The target is rubredoxin from Dubosiella newyorkensis.

Target sequence: MEAFDTAVQLEPKTDVWVCTVCGWMYDPKLGLPAKGIEPGTSFEDLPYDFVCPLCHAPKSDFVMKVEVNPDDGGESITNA

Starting nanobody, numbered sequentially along the chain: QVQLQESGGGLVQAGGSLRLSCAASGRISSNWRMGWFRQAPGKEREFVAAVYSNRPPPYNADSVKGRFTISRDNAKNTVSLQMNSLKPEDTAVYYCAAVDLSYTYSGAYQYWGQGTQVTVSS

Co-folded model of the target and the binder:
């Protein structure tokens, strides 16, 4: 897997995900090093049994944070 | 539109108990999540507890686990927060929050109460 693989992926898997239960945000650029999750780890690549460090909600309670958009009702889980 | 009404705050001595209540009025579906957040002066708002209308278990912040219990009454679209073994660091304004999961894409809390003050004296 070479540099070309990066161009083909069209990722960048750097989207922030927000726990809808408590508002904690997972930022792939930061990772969660205290739990052995290195910077650059996408939310999708987190272990299946990953839980929110604040409220312990499972991955299924997270949503990708999207830019506030009038068509989307203008809401955001957090603005931190 | 849904409005949230908190009640039950007040002044209590350390080691004491309080019970907060939050009722959703207006049109909210049977599929919701409601929770409690708190904010002490000069600090960021923090999560306390939450529960879904149609699934256990409830969720709790580690700082209150074992001391606070959230419960629900789906017939009244109400949640309560039983707060036991209160400590001075629990002093904050407590906010109820809710989302109608039938009418949201993001799952973010849509409605917020005005807050109720809880003061725990040492």
């Amino acid at each position: 897997m070479e540099a070309f693989d990066t161009a083909v992926q069209l990722e960048p898997k750097t989207d922030v995900w927000v726990c809808t239960v408590c508002g904690w945000m997972y930022d792939p650029k930061l990772g969660l090093p205290a739990k052995g999750i290195e910077p650059g780890t996408s939310f999708e690549d987190l272990p299946y049994d990953f839980v929110c460090p604040l409220c312990h909600a499972p991955k299924s309670d997270f949503v990708m944070k999207v830019e506030v958009n009038p068509d989307d009702g203008g809401e955001s889980i957090t603005n931190a | 539109q849904v409005q949230l009404q908190e009640s039950g705050g007040g002044l209590v001595q350390a080691g004491g108990s309080l019970r907060l209540s939050c009722a959703a009025s207006g049109r909210i579906s049977s599929n919701w999540r409601m929770g409690w957040f708190r904010q002490a002066p000069g600090k960021e708002r923090e999560f306390v507890a939450a529960v879904y209308s149609n699934r256990p278990p409830p969720y709790n912040a580690d700082s209150v686990k074992g001391r606070f219990t959230i419960s629900r009454d789906n017939a009244k679209n109400t949640v309560s927060l039983q707060m036991n073994s209160l400590k001075p660091e629990d002093t904050a304004v407590y906010y109820c929050a809710a989302v109608d999961l039938s009418y949201t894409y993001s799952g973010a809390y849509q409605y917020w109460g005005q807050g109720t003050q809880v003061t725990v004296s040492s």

All structures and effects here come from comparing predicted interfaces, and none is measured.

The first swap is R33N in CDR1, and its predicted effect is negative. In the parent, Arg33 lies against the target's Thr20 and Val21 and hydrogen-bonds to the Thr20 backbone. The shorter asparagine probably covers less of this loop, though the variant cannot be placed reliably.

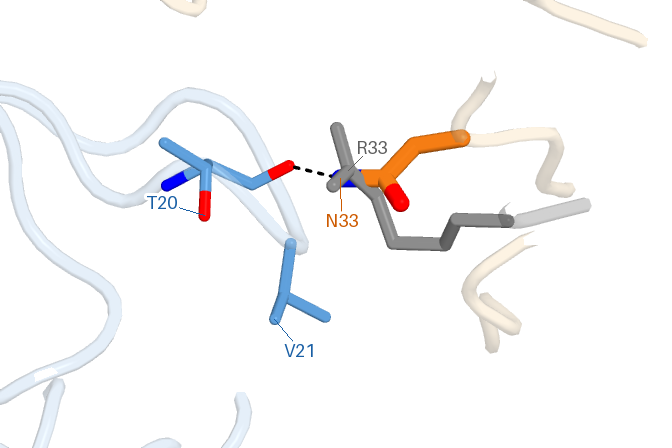
R33N beside target Thr20 and Val21, with the old side chain gray, the new one orange and target residues blue. The close-ups each come from a single predicted structure, whose polar contacts are dashed; only those that persist from model to model count as bonds in the text.

R55G in CDR2, with Y105F and A108D in CDR3, brings a large predicted loss. Glycine cannot make Arg55's salt bridge to target Asp61, and aspartate puts a charge where Ala108 meets the target's nonpolar Ile77. Tyr105 has no stable contact to lose. Either of the other swaps could explain the result, but no dependable complex emerges.

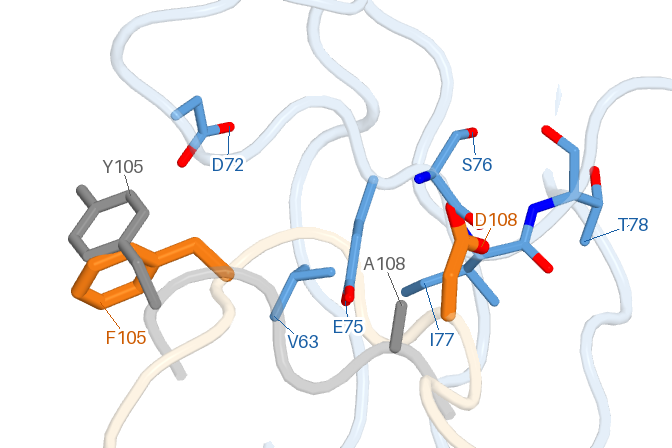
A108D and Y105F overlaid on the parent's pose, near target Val63, Glu75 and Ile77.

A108L alone is strongly favored by the calculation. Alanine reaches only the target's Ile77, whereas leucine also meets Thr20 and Val63. The larger hydrophobic side chain seems to fill space that a methyl group leaves open. This variant becomes the parent.

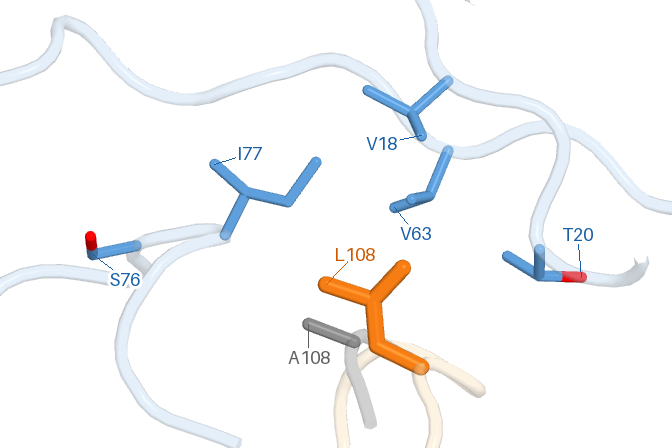
A108L among target Thr20, Val63 and Ile77.

Pairing R33Y with Y52W in CDR2 is expected to hurt badly. Both parent residues touch target Val21, and each makes a hydrogen bond: Arg33 to the target's Thr20 backbone, Tyr52 to its Asp61. The bulky new rings may not fit that geometry, although the variant's placement is uncertain.

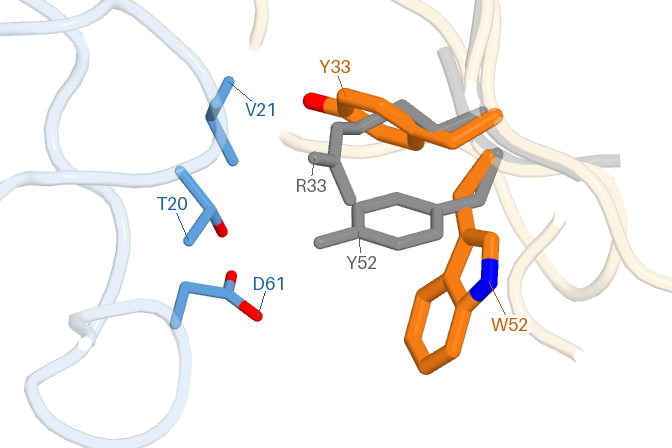
R33Y and Y52W overlaid on the parent's pose, with target Thr20, Val21 and Asp61.

For Y59W in CDR2 with G107F in CDR3, the predicted effect is strongly negative. Tyr59 rests on target Val21, Cys55, His56 and Ala57, while Gly107 just grazes target Thr20. Both swaps add volume at the interface, so crowding is plausible, but there is no trustworthy structure to confirm it.

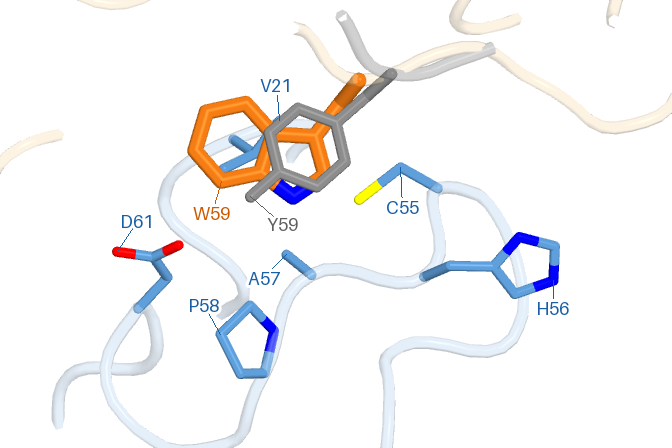
Y59W near target Val21 and the stretch from Cys55 to Pro58.

P58T in CDR2 and S102D in CDR3 together give a predicted gain. Neither position holds a lasting contact with the target before or after, so the contacts do not explain it. Both swaps carry forward.

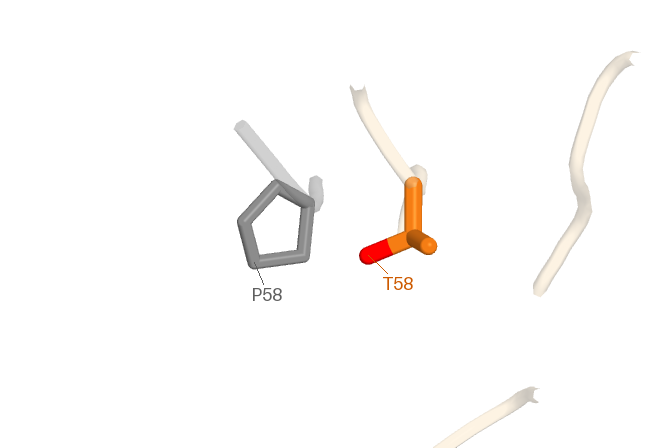
P58T, with no target residue near enough to draw.

Combining P57E and T58P in CDR2 with T104Y in CDR3 leaves the prediction about level. Positions 57 and 58 stay off the interface. Tyr104 leans on target Asp72 and Gly73, and Arg33 gains a hydrogen bond to target Thr20, but the bonds from Thr104, Ser106 and Gln110 to target Glu75 disappear. These changes may cancel out, and the parent stays.

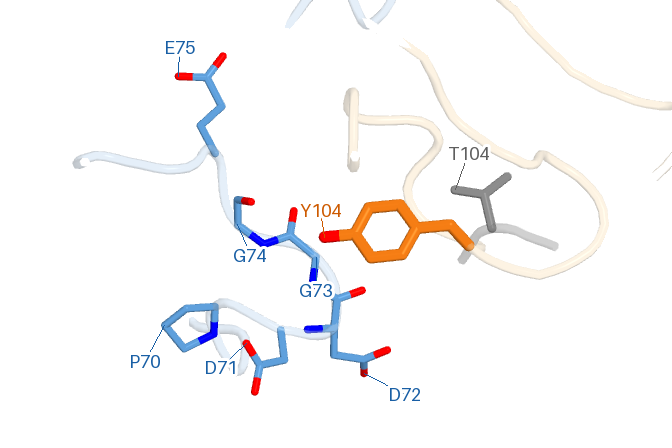
T104Y beside target Asp72, Gly73 and Glu75.

The calculation strongly disfavors Y52K with the CDR3 swaps Y103F and Y109E. Lys52 forms a salt bridge to target Asp61, but the binder shifts and Arg55 loses its own. Glu109 keeps none of Tyr109's contacts with target Val21 and Ser76. Position 103 no longer brushes target Glu75, and Thr104 and Ser106 lose their bonds to it. The new charge pair apparently cannot repay all this.

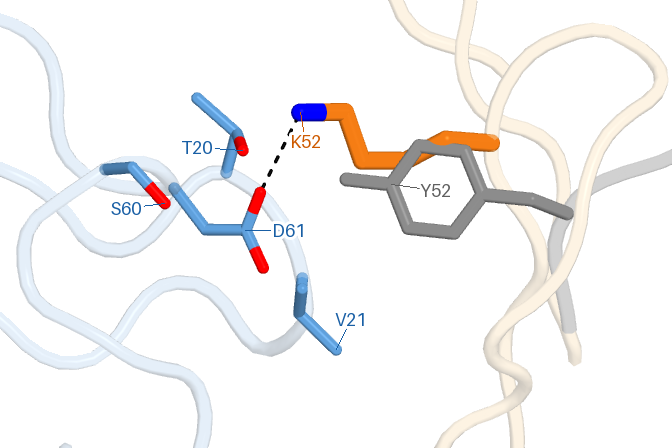
Y52K with target Thr20, Val21 and Asp61.

A50W with Y52L, both in CDR2, produces a large predicted loss. Ala50 sits at the edge of target Val21, where tryptophan may be too big, and leucine lacks the hydroxyl that Tyr52 offers target Asp61. Both explanations are tentative, since the variant finds no convincing position on the target.

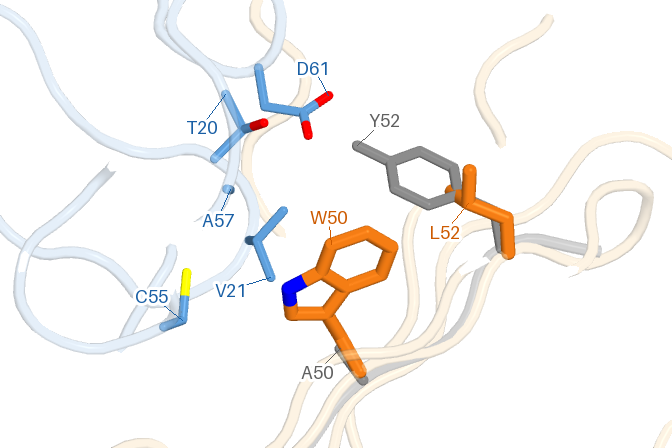
A50W and Y52L overlaid on the parent's pose, near target Val21, Cys55 and Asp61.

The CDR3 set G107S, L108Y and Q110S is expected to hurt. Ser107 settles against target Thr20, and Tyr108 keeps Thr20 and Ile77 while trading Glu75 for Gly23. The binder moves, and positions 104, 106 and 110 all lose their hydrogen bonds to target Glu75, which may outweigh the new packing.

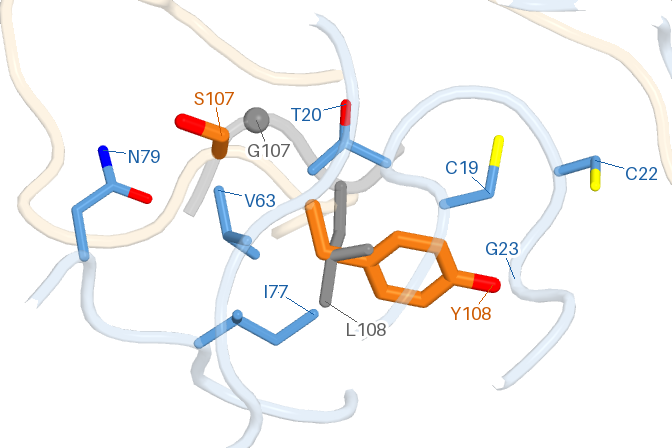
G107S and L108Y near target Thr20, Gly23 and Ile77.

N54S in CDR2 with L108A has a negative predicted effect. Position 54 stays out of contact, while Ala108 gives up leucine's hold on target Thr20, Glu75 and Ile77. CDR3 hydrogen bonds to Glu75 also vanish, and new contacts with target Asp61 and His56 appear not to compensate. This agrees with the earlier gain from A108L alone.

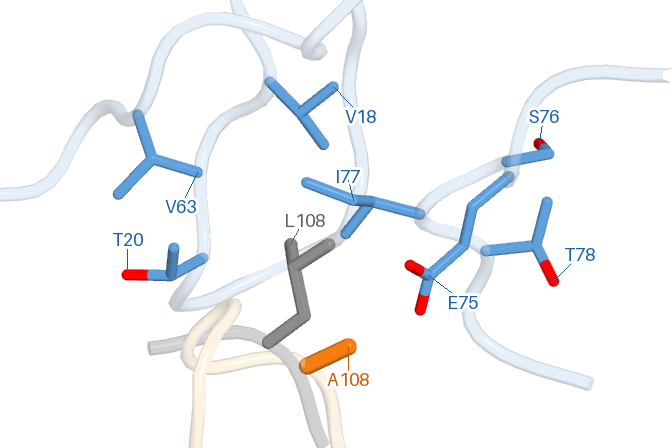
L108A among target Thr20, Val63, Glu75 and Ile77.

The calculation favors P57E, Y59F and S106R together. Glu57 has no steady partner, and Phe59 keeps tyrosine's contacts with target Val21 and Ala57, suggesting that the hydroxyl is dispensable. In CDR3, Arg106 lies against target Val63 in place of serine's hydrogen bond to Glu75, and Gln110 loses its bond to that glutamate too. No single swap can be credited, and all three enter the parent.

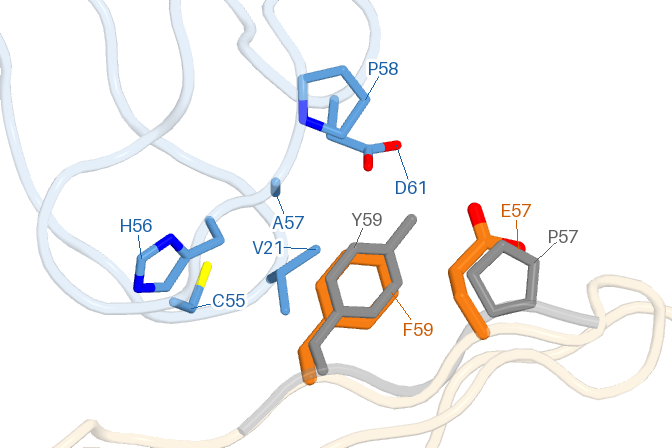
Y59F and P57E, with target Val21, Ala57 and Asp61.

A large predicted loss follows from R33W, Y52R and R106K. The swaps replace the side chains that hydrogen-bond to the target's Thr20 backbone and Asp61, along with the one resting on its Val63. Arg52 might in principle pair with Asp61, but no reliable arrangement emerges to show this or to separate the effects.

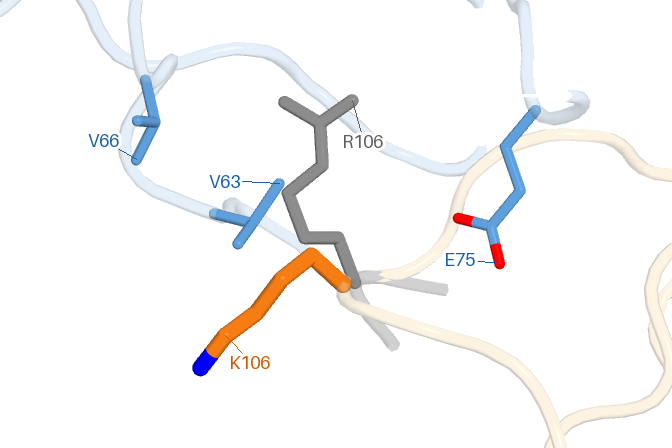
R106K overlaid on the parent's pose, near target Val63, Val66 and Glu75.

R33N with Q110A is strongly disfavored by the calculation. Asn33 still bonds to the target's Thr20 backbone but no longer packs against Thr20 and Val21, which suggests that arginine's long chain matters as well as its polar tip. Ala110 leaves target Glu75, and in the shifted complex Thr104, Arg106 and Leu108 also shed contacts, although Tyr52 gains a bond to target Thr20.

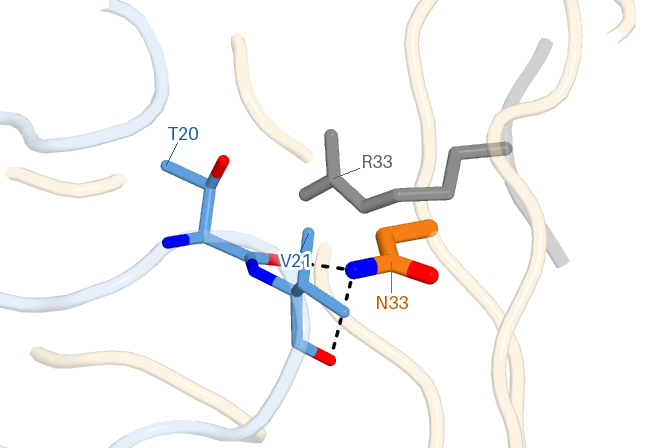
R33N next to target Thr20 and Val21.

T104N alone is roughly neutral in the prediction. Thr104's hydrogen bond to target Glu75 goes, as do Gln110's contact there and Tyr109's backbone bond to target Ser76. In exchange, Arg106 forms a salt bridge with Glu75 and Arg33 adds a bond to target Thr20. Glu75 thus seems able to accept different partners. The parent keeps Thr104.

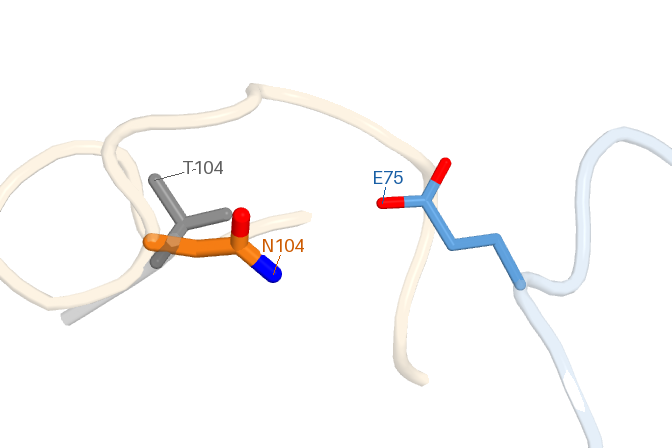
T104N beside target Glu75.

Together, Y52K, L108K and Y109E are expected to hurt greatly. Lys52 again pairs with target Asp61, but the newly charged residues 108 and 109 make no stable contact where leucine and tyrosine cover target Thr20, Val21 and Ile77. The binder shifts, and Arg33 lets go of Thr20. This largely nonpolar surface probably offers charged groups little in return for shedding water.

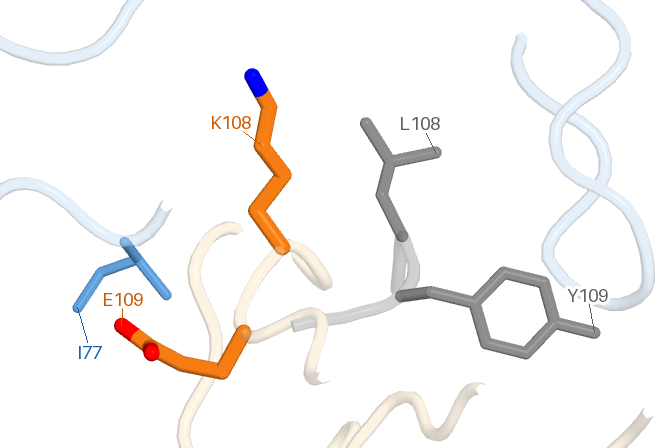
L108K and Y109E near target Ile77, with the parent overlaid on the variant's pose.

N54T makes essentially no predicted difference. Neither asparagine nor threonine engages the target steadily from this CDR2 position, and the swap is not kept.

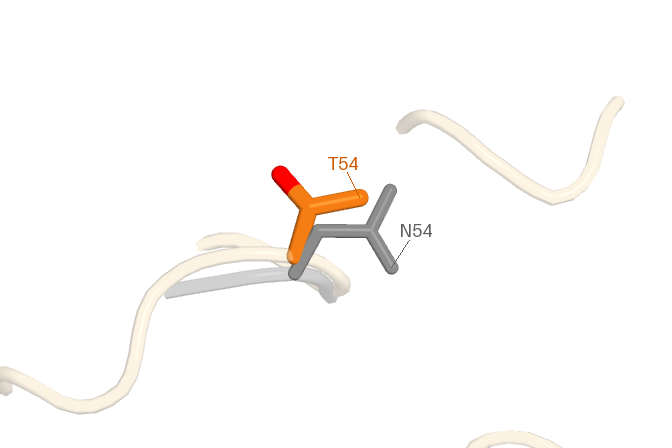
N54T, with no target residue close enough to show.

With R33Q and F59W, the predicted effect is strongly negative. Like asparagine, Gln33 keeps the bond to the target's Thr20 backbone but loses the packing on Thr20 and Val21. Trp59 adds target His56 and Pro58, yet Tyr52, Thr104 and Arg106 each lose a contact. A wider footprint at one position need not improve the whole interface.

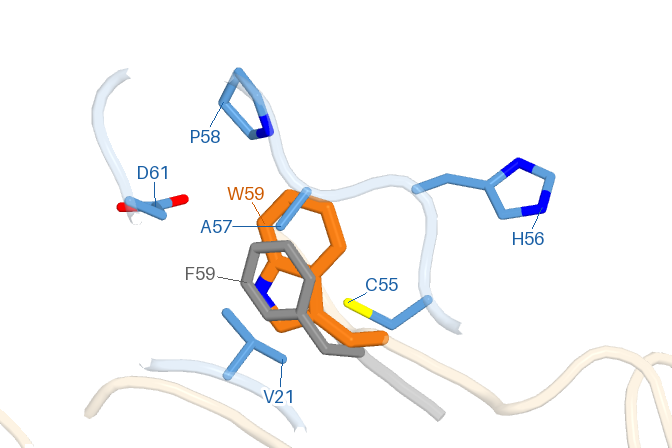
F59W with target Val21, His56, Ala57 and Pro58.

The best design overall carries P57E, P58T, Y59F, S102D, S106R and A108L. It shows a large predicted gain over the start, and its interface is modelled with confidence.

Final sequence: QVQLQESGGGLVQAGGSLRLSCAASGRISSNWRMGWFRQAPGKEREFVAAVYSNRPETFNADSVKGRFTISRDNAKNTVSLQMNSLKPEDTAVYYCAAVDLDYTYRGLYQYWGQGTQVTVSS

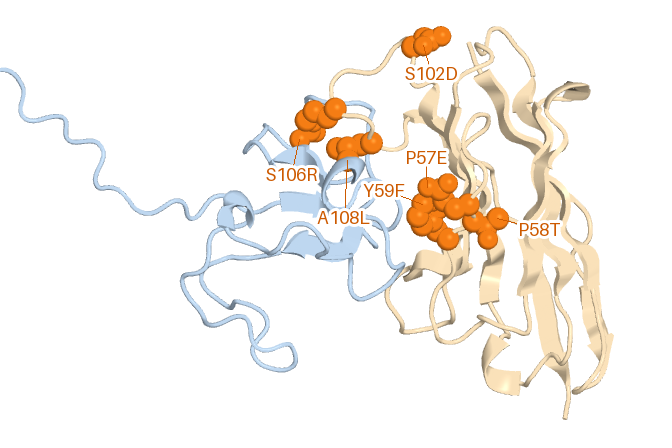
The final complex, with the target pale blue, the binder pale orange and side chains changed from the start as orange spheres.

The predictions favor a binder that surrounds the target's Thr20 to Cys22 loop and reaches out to Asp61 and the Glu75 to Ile77 segment. The clearest preference is for a sizeable aliphatic residue at binder position 108, where leucine spans target Thr20 and Ile77. Position 33 appears to need arginine's combination of hydrogen bonding and packing. Tyr52 and Tyr109 likewise pair a ring against target Val21 with a hydrogen bond, to Asp61 and the Val21 backbone respectively, though both are replaced only alongside other swaps.

Around this core, the favored design has phenylalanine at 59, Arg55 paired with target Asp61, Arg106 on target Val63, and CDR3 hydrogen bonds to target Glu75. The framework's Phe37 and Phe47, never varied, cover target Cys22. Binder positions 54 and 104 tolerate exchanging asparagine and threonine. The predictions disfavor variants that replace Arg33, put charges at 52, 108 or 109, or bring larger rings to 50, 52, 59 or 107, although most of that evidence comes from combined swaps.